# Editing a minibinder against a 2-oxoglutarate-dependent ethylene/succinate-forming enzyme

The target is a 2-oxoglutarate-dependent ethylene/succinate-forming enzyme from Gammaproteobacteria.

Target sequence: MHKIVPIVDISRYLDGSDPMGVVLELRHAATSVGFFQVVGHGVPHELIDSTRQVARHFFARPQDQKSVSGCLSLGEASNWRGYEHFASDNKEAFEIGLKTQGRVDAAGRPLLLHGDNLWPPGDPDFRHTVTAYHTATTNFARQLLGAMAWALGLDARYFEAKVIEPLAHLRLWKYPPHTELAPHKDHGFLTVLLQDECHGGLQVLRRVQPKAVPVQKQSVVEDRSALNGDLESREIAEEIALASTLSQNQSESIWLDVPVIPHAFVINVGRLFEIFCREIFPATIHRVRYTPYKTAKPETSQPRISLALFFAPDWDVTVVPPSALRAPGVGQVRSVQSGPHILFGYRWQQYVNSGEIPDVAAAKRRALEDIAVLANHDP

Starting minibinder: MTLYELIEEKLTPEQRKEFYRLMRQGYNDFMAEVAEKTGEEDKPFTIEEWEEFMERMRELFREFKKER

A model of the two together, with the target as the first chain:
Amino acid sequence: MHKIVPIVDISRYLDGSDPMGVVLELRHAATSVGFFQVVGHGVPHELIDSTRQVARHFFARPQDQKSVSGCLSLGEASNWRGYEHFASDNKEAFEIGLKTQGRVDAAGRPLLLHGDNLWPPGDPDFRHTVTAYHTATTNFARQLLGAMAWALGLDARYFEAKVIEPLAHLRLWKYPPHTELAPHKDHGFLTVLLQDECHGGLQVLRRVQPKAVPVQKQSVVEDRSALNGDLESREIAEEIALASTLSQNQSESIWLDVPVIPHAFVINVGRLFEIFCREIFPATIHRVRYTPYKTAKPETSQPRISLALFFAPDWDVTVVPPSALRAPGVGQVRSVQSGPHILFGYRWQQYVNSGEIPDVAAAKRRALEDIAVLANHDP
Amino acid sequence: MTLYELIEEKLTPEQRKEFYRLMRQGYNDFMAEVAEKTGEEDKPFTIEEWEEFMERMRELFREFKKER
């Protein structure tokens, strides 16, 4: 029997009429498929529509009007904010984060991933609309995280002090009609995705089996690997290969489609949250594939727009399973700092997307080396 | 182990449905009790109230499991 991607109406949590009922639905969705769609989230439909429209208008500009000084992303130098064009597959992105001031590292240098956004000059409607959407979805992500904490058996306010200035990065995407994305896991806590209205190419890997480990064993201790990125890449490949083997025996696709539901957000957990919760909520492998029959409308010749909020705890937060989530007698647990973990994701993706290091495993190894050198420069 | 992990590992799917139904009712009953004591409705639990609710749910699980 095929699993379907669950749909959760969160309004009953937000208005207090049945919050425990919603929490139980969220737990089921996050432990079974690991992806779900949320309706009743309270982000105004008009804001969603306006944001898609201003994104479409921005991306429709001539290339030289998008690549202007003060709007063009300078990678790390602009904290990956601003406009980027990806020559290899011709997709385009525009990114913002929270505007933060005065954040510095131990050496007094501006803290990475923090600071001002880059905006297209002369377009106050774009700036105001995208900012409003970013604020609304960041606030929704905080509320959803509270419900998901409850779904883990933690107090709903568990994360409040950990998401004061979250790494909340909104990326507006323009895809050519046939653009595909390779299988991957997200890196942070939550992804809040608005899909294009006409494109239904998002697919999630069917889970072979839920993994529940009631007692931690030495074999799950992460400190045996200096290269977490290499382990994750092998785990992704192995998980897909296993699912493919089982699918041959059952004549079923290993991929579930995520249907387009107007104004719904597609939600998934990233690797950082998976670590926090001891994989109770898995970071499900997903991809984007082109399927011609799902885009037969005349609008399919238009650029496809999606809006993704990537949400993670504040830079300084140490992510470690709390005692309530640890198995009795386990002395050693995986611990990760939020900021460096998110930065690792930005670096390896930049290596792959620029074509400098197109091999994902190699890009991840280089990114780990970059992060390790950065930490070691603090003597 | 978390209470949810115990529920999911120790109970059959049918038992889990029944326990979650009881847990949802237990939440509603506890919220009504808190509202009566404080005179305030729909207020988030204090840490102490949350801890009490969760302890009640762990006790409910122990009783549920013992009877089955």

All structures and binding changes described here were computed from modelled interfaces rather than measured.

## 1. Y4→F + M31→K

Predicted affinity was higher for this variant than for the starting design, which could not be placed reliably on the target. F4, in the binder's first helix, now lay against target L24, R27, A151 and G153. K31, in the second helix, hydrogen-bonded to the backbone of target G16.

Dropping tyrosine's hydroxyl plausibly suited a largely nonpolar patch, while lysine offered a hydrogen-bond donor that methionine lacks. Either edit could have driven the gain, and both were carried forward in the first incumbent, the best design so far.

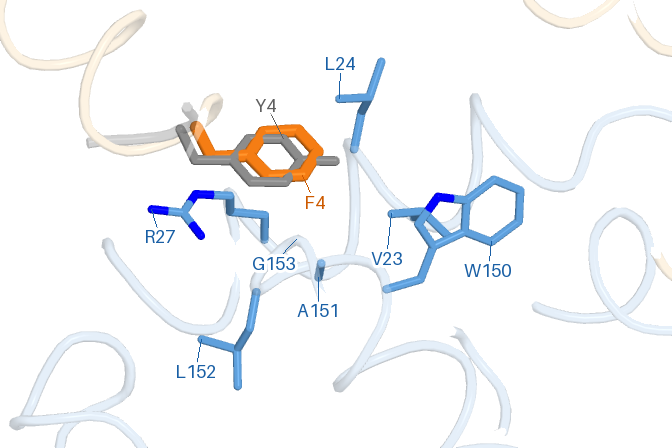
Y4→F beside target L24, R27, A151 and G153, with the old side chain gray, the new one orange and target residues blue. Throughout, dashed lines are the polar contacts of just the one model drawn; the text follows the consensus of the predictions, so the two can differ.

## 2. D42→N

This loop edit was predicted to be advantageous. Binder D42 had only grazed target G16, and N42 made similarly light contact with G16 and D15. Asparagine is about the size of aspartate but neutral, so the benefit may have come from removing a negative charge near the target's acidic D15. N42 joined the incumbent.

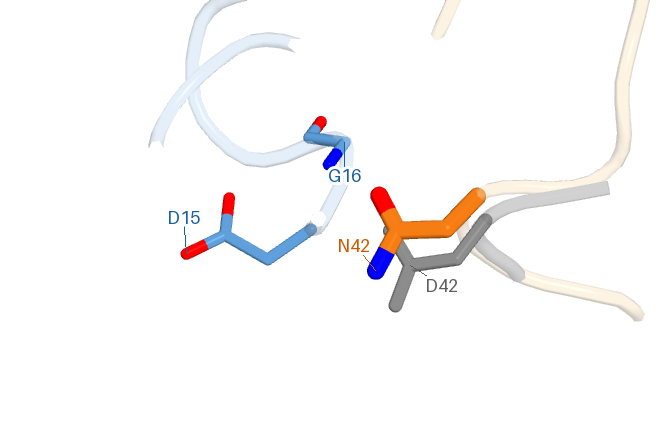
D42→N near target D15 and G16.

## 3. Y20→E + F45→N

The pair was predicted to be severely damaging, and the incumbent stayed. Binder Y20, in the second helix, had rested on target L24, while F45, in a loop, had formed a backbone hydrogen bond to target R157. The variant had no dependable binding mode.

Glutamate is a poor substitute for an aromatic ring beside a leucine. Asparagine could in principle keep a backbone bond, though losing F45's ring may have unsettled the loop. Their separate effects remained unknown.

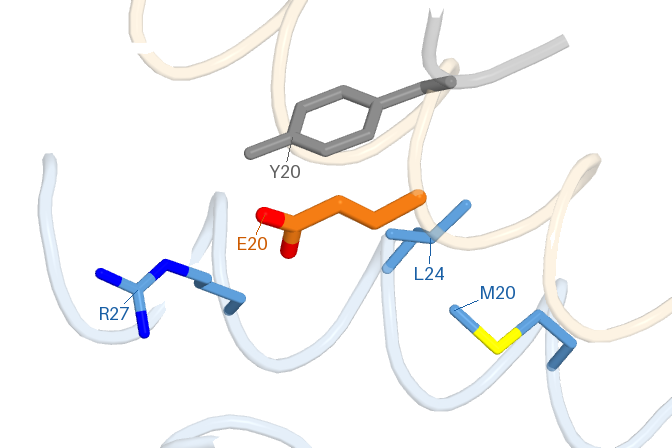
Y20→E with target M20, L24 and R27, the variant overlaid on the earlier design's pose.

## 4. E9→I + K31→I

Predicted affinity was far lower, and both edits were discarded. Binder E9, in the first helix, had made no consistent target contact, whereas K31 had bonded to the backbone of target G16. With the two isoleucines, the model no longer found a convincing complex.

An isoleucine side chain cannot donate that hydrogen bond, which makes position 31 the likelier cause. Replacing E9 could also have affected the binder's own helix.

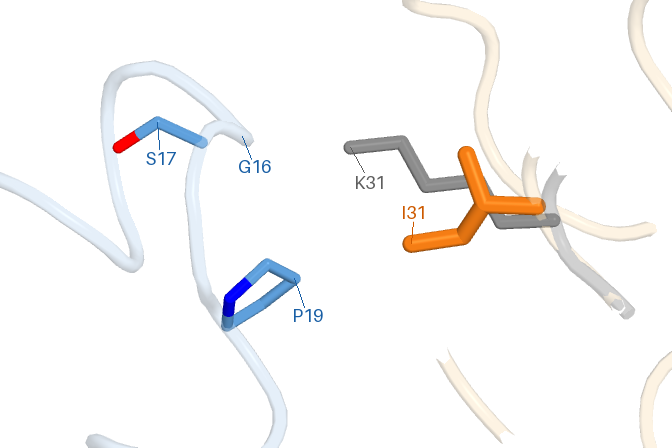
K31→I with target G16, S17 and P19, the variant overlaid on the earlier design's pose.

## 5. M1→L + E8→D

These edits were predicted to be tolerated, with essentially no change in affinity. The binder's terminal M1 had brushed target A324, R326 and P328, and L1 brushed only A324. In the first helix, D8 retained the salt bridge that E8 had made with target R27.

A shorter acid could evidently still reach the arginine, and little contact was at stake at position 1. Without a gain, the incumbent kept M1 and E8.

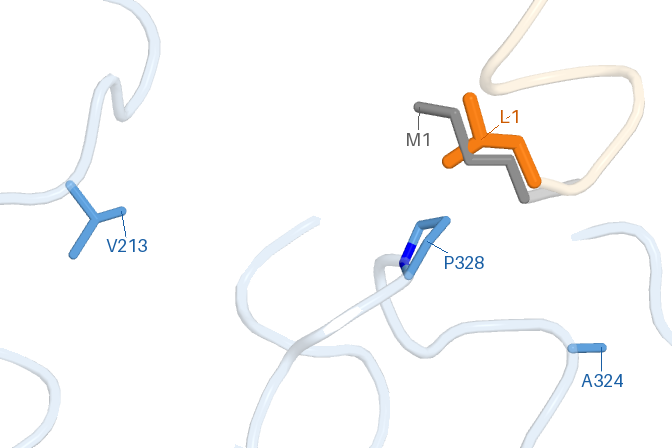
M1→L near target A324 and P328.

## 6. F4→M + E5→D

This variant fell far below the incumbent in predicted affinity and was set aside. Binder F4 had occupied the patch formed by target L24, R27, A151 and G153. Its neighbour E5 had formed a salt bridge with target R278 and leaned on I280. After the edits, the binder's placement became uncertain.

Methionine is hydrophobic but lacks a flat, rigid ring, and aspartate has less reach and a weaker helical preference than glutamate. Either change might have loosened the first helix's hold.

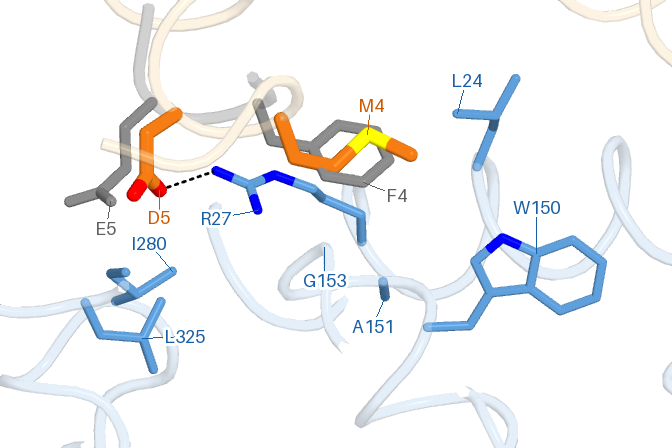
F4→M + E5→D with target L24, R27, A151, G153 and I280.

## 7. T2→M + W50→V

A large loss of affinity was predicted, so neither edit was kept. Binder T2, just before the first helix, had touched target A324 and L325 and shared a backbone-to-backbone hydrogen bond with A324. W50, in the third helix, had covered target G153, L154 and D155. No reliable arrangement emerged for the variant.

Valine offers much less surface than tryptophan. Threonine often caps the start of a helix, so replacing it may have contributed as well.

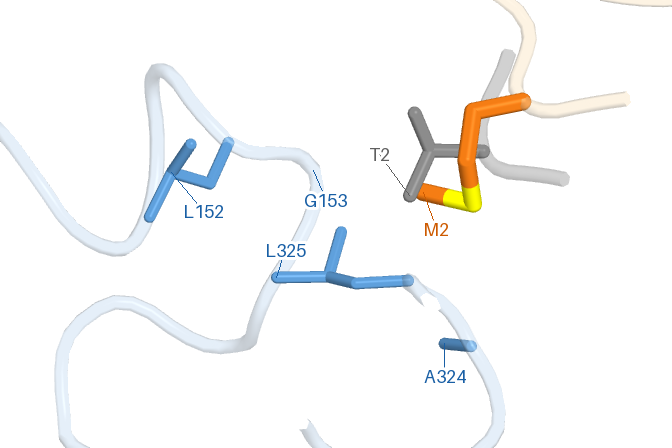
T2→M beside target G153, A324 and L325.

## 8. F4→Q + F45→Y

The combination was predicted to be highly damaging and did not replace the incumbent. The model could no longer dock the binder with confidence, leaving no support for F4's former contacts with target L24, R27, A151 and G153, or for F45's backbone bond to R157.

Tyrosine added only a hydroxyl at position 45, while glutamine put a polar amide in place of the ring at position 4. Designs with Y, M and Q at position 4 had all lacked a settled interface. That suggested a preference for phenylalanine, although each also differed elsewhere.

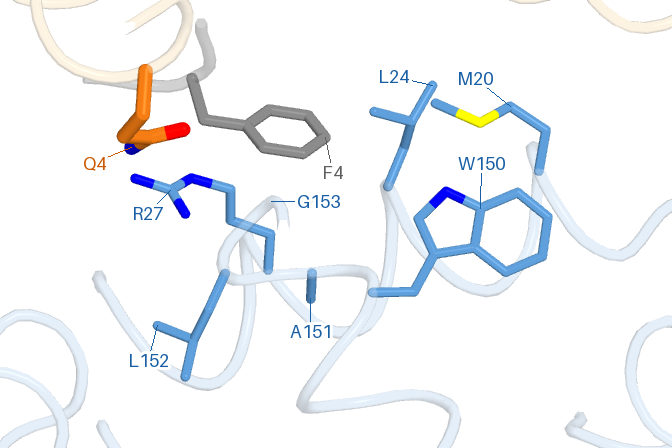
F4→Q with target L24, R27, A151 and G153, the variant overlaid on the earlier design's pose.

## 9. Y20→W + W50→S

Predicted affinity was lower, and the incumbent was retained. Binder W20 still met target L24, as Y20 had. S50, however, only skimmed target D155 and R157, giving up W50's coverage of G153, L154 and D155.

That lost surface was the most apparent explanation. Still, a defined complex survived with serine here, so a small residue at position 50 need not have been the whole cause of the collapse in variant 7.

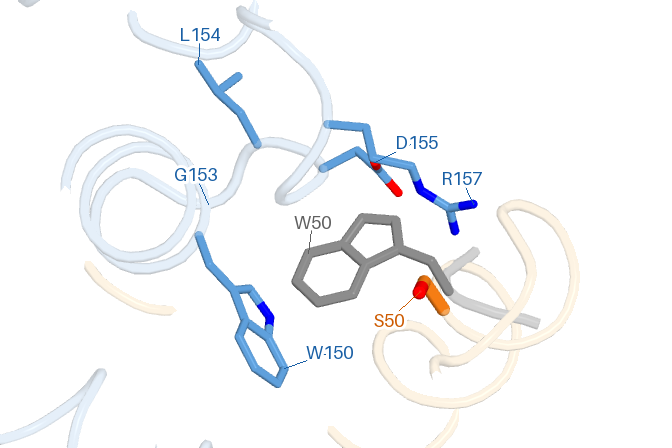
W50→S beside target G153, L154, D155 and R157.

## 10. T2→F + T46→Y

These two aromatic edits were predicted to be damaging and were dropped. Binder F2 lay against target L325 and R326 but lacked T2's backbone bond to A324. In the loop before the third helix, Y46 made fuller contact with target R157 than T46 had. Elsewhere, binder E5 lost its contact with target I280.

The bulky ring at position 2 may have displaced the start of the first helix. Whatever the added contacts offered, they did not offset the losses.

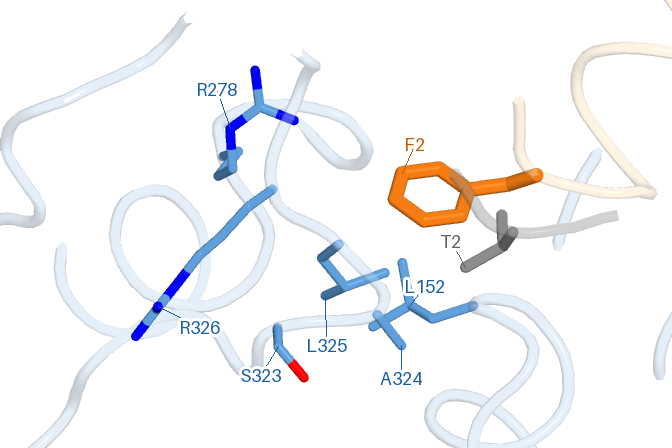
T2→F near target A324, L325 and R326.

## 11. E5→L + R24→H

Predicted affinity was much higher, and this variant became the incumbent. Binder L5 gave up E5's salt bridge with target R278 and nestled against I280 and L325, both natural partners for leucine.

In the second helix, R24 had touched target G21 and formed a salt bridge with D18, but it had also sat near the positively charged R12. H24 hydrogen-bonded to D18 and fitted against M20, G21 and L24 of the target. Being mostly neutral, histidine probably eased the repulsion while keeping a polar link.

Other binder residues gained contacts too: T2 with target G153, N42 with G16, and K31 through a hydrogen bond to the S17 backbone. This variant alone could not divide the credit between its two edits.

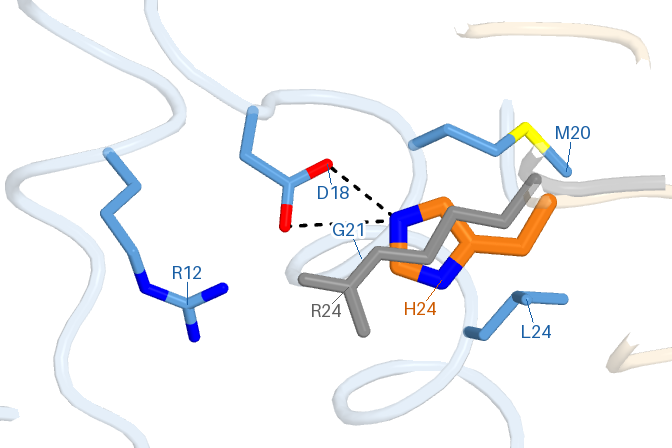
R24→H among target R12, D18, M20, G21 and L24.

## 12. K43→R

Although it preserved the charge, this edit was predicted to be severely damaging and was rejected. Binder K43, in a loop, had no persistent target contact. R43 reached target A324, and the binder as a whole sat differently on the target.

The new contact thus came with a less favourable arrangement, but the contacts did not reveal why so conservative a change moved the binder.

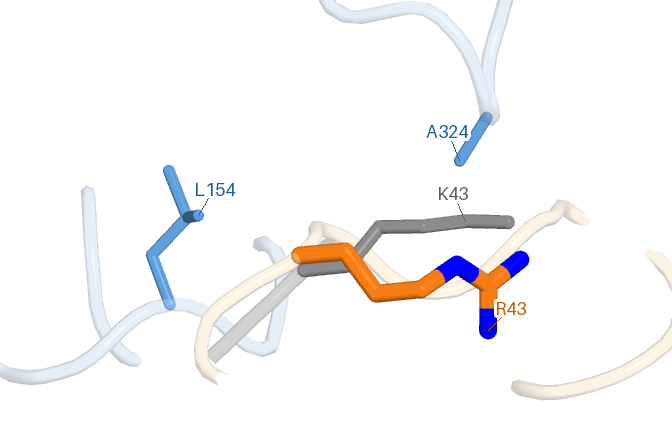
K43→R with target L154 and A324, the old binder overlaid on the new pose.

## 13. H24→R

Restoring arginine made predicted affinity far lower, so H24 stayed. Binder R24 kept histidine's contacts with target M20, G21 and L24 and replaced the hydrogen bond to D18 with a salt bridge. It also brought a positive charge back beside target R12.

Because L5 was unchanged, this variant isolated the value of histidine over arginine. With the packing partners the same, repulsion from R12 was the likeliest explanation, apparently outweighing the salt bridge.

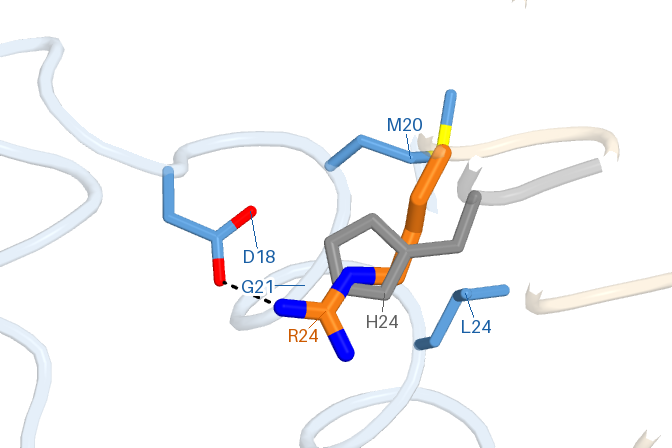
H24→R beside target D18, M20, G21 and L24.

## 14. M1→E + M23→I

The model predicted a steep drop in affinity, and the incumbent held. Binder M1 had by now settled against target P328, whereas E1 only glanced off A324, R326 and P328. In the second helix, I23 contacted target M20 just as M23 had.

Glutamate may suit the proline surface poorly, and branched isoleucine may fit the helix less well. These modest contact changes did not fully account for the size of the loss.

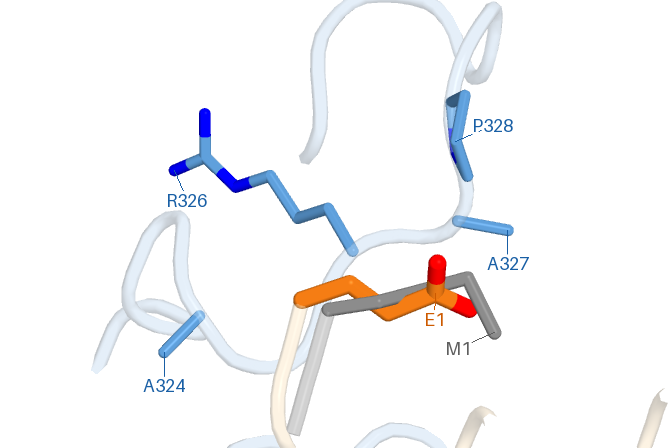
M1→E near target A324, R326 and P328.

## The resulting design

The best design was variant 11, carrying Y4→F + E5→L + R24→H + M31→K + D42→N. It had a confidently modelled interface and far higher predicted affinity than the start.

Final sequence: MTLFLLIEEKLTPEQRKEFYRLMHQGYNDFKAEVAEKTGEENKPFTIEEWEEFMERMRELFREFKKER

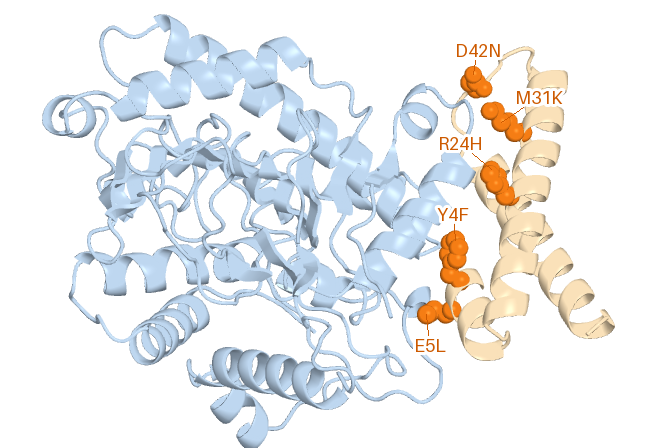
The final complex, with the target pale blue, the binder pale orange and side chains that differ from the start as orange spheres.

## What this target wants from a binder

The predictions favor a broad hydrophobic interface. Binder F4 covers target L24, R27, A151 and G153, L5 meets I280 and L325, and a large aromatic, W50, spans W150 and G153 to D155. Binder Y20 rests on target L24, and M1 on P328. Binder M23, Y27 and F53 gather around target M20, although Y27 and F53 were never varied.

Around these contacts, the predictions favor threonine at binder position 2 with its backbone bond to target A324, an acid at 8 for R27, and lysine at 31 for the G16 and S17 backbone. F45 adds a backbone bond to target R157. The clearest preferences, shown by single edits, are histidine over arginine at 24, asparagine over aspartate at 42, and lysine over arginine at 43.

The predictions argue against placing like charges near target R12 or D15. Less firmly, since the edits came in pairs, they discourage replacing the rings at binder positions 4, 20 and 50 with smaller or polar side chains, or adding bulk at position 2.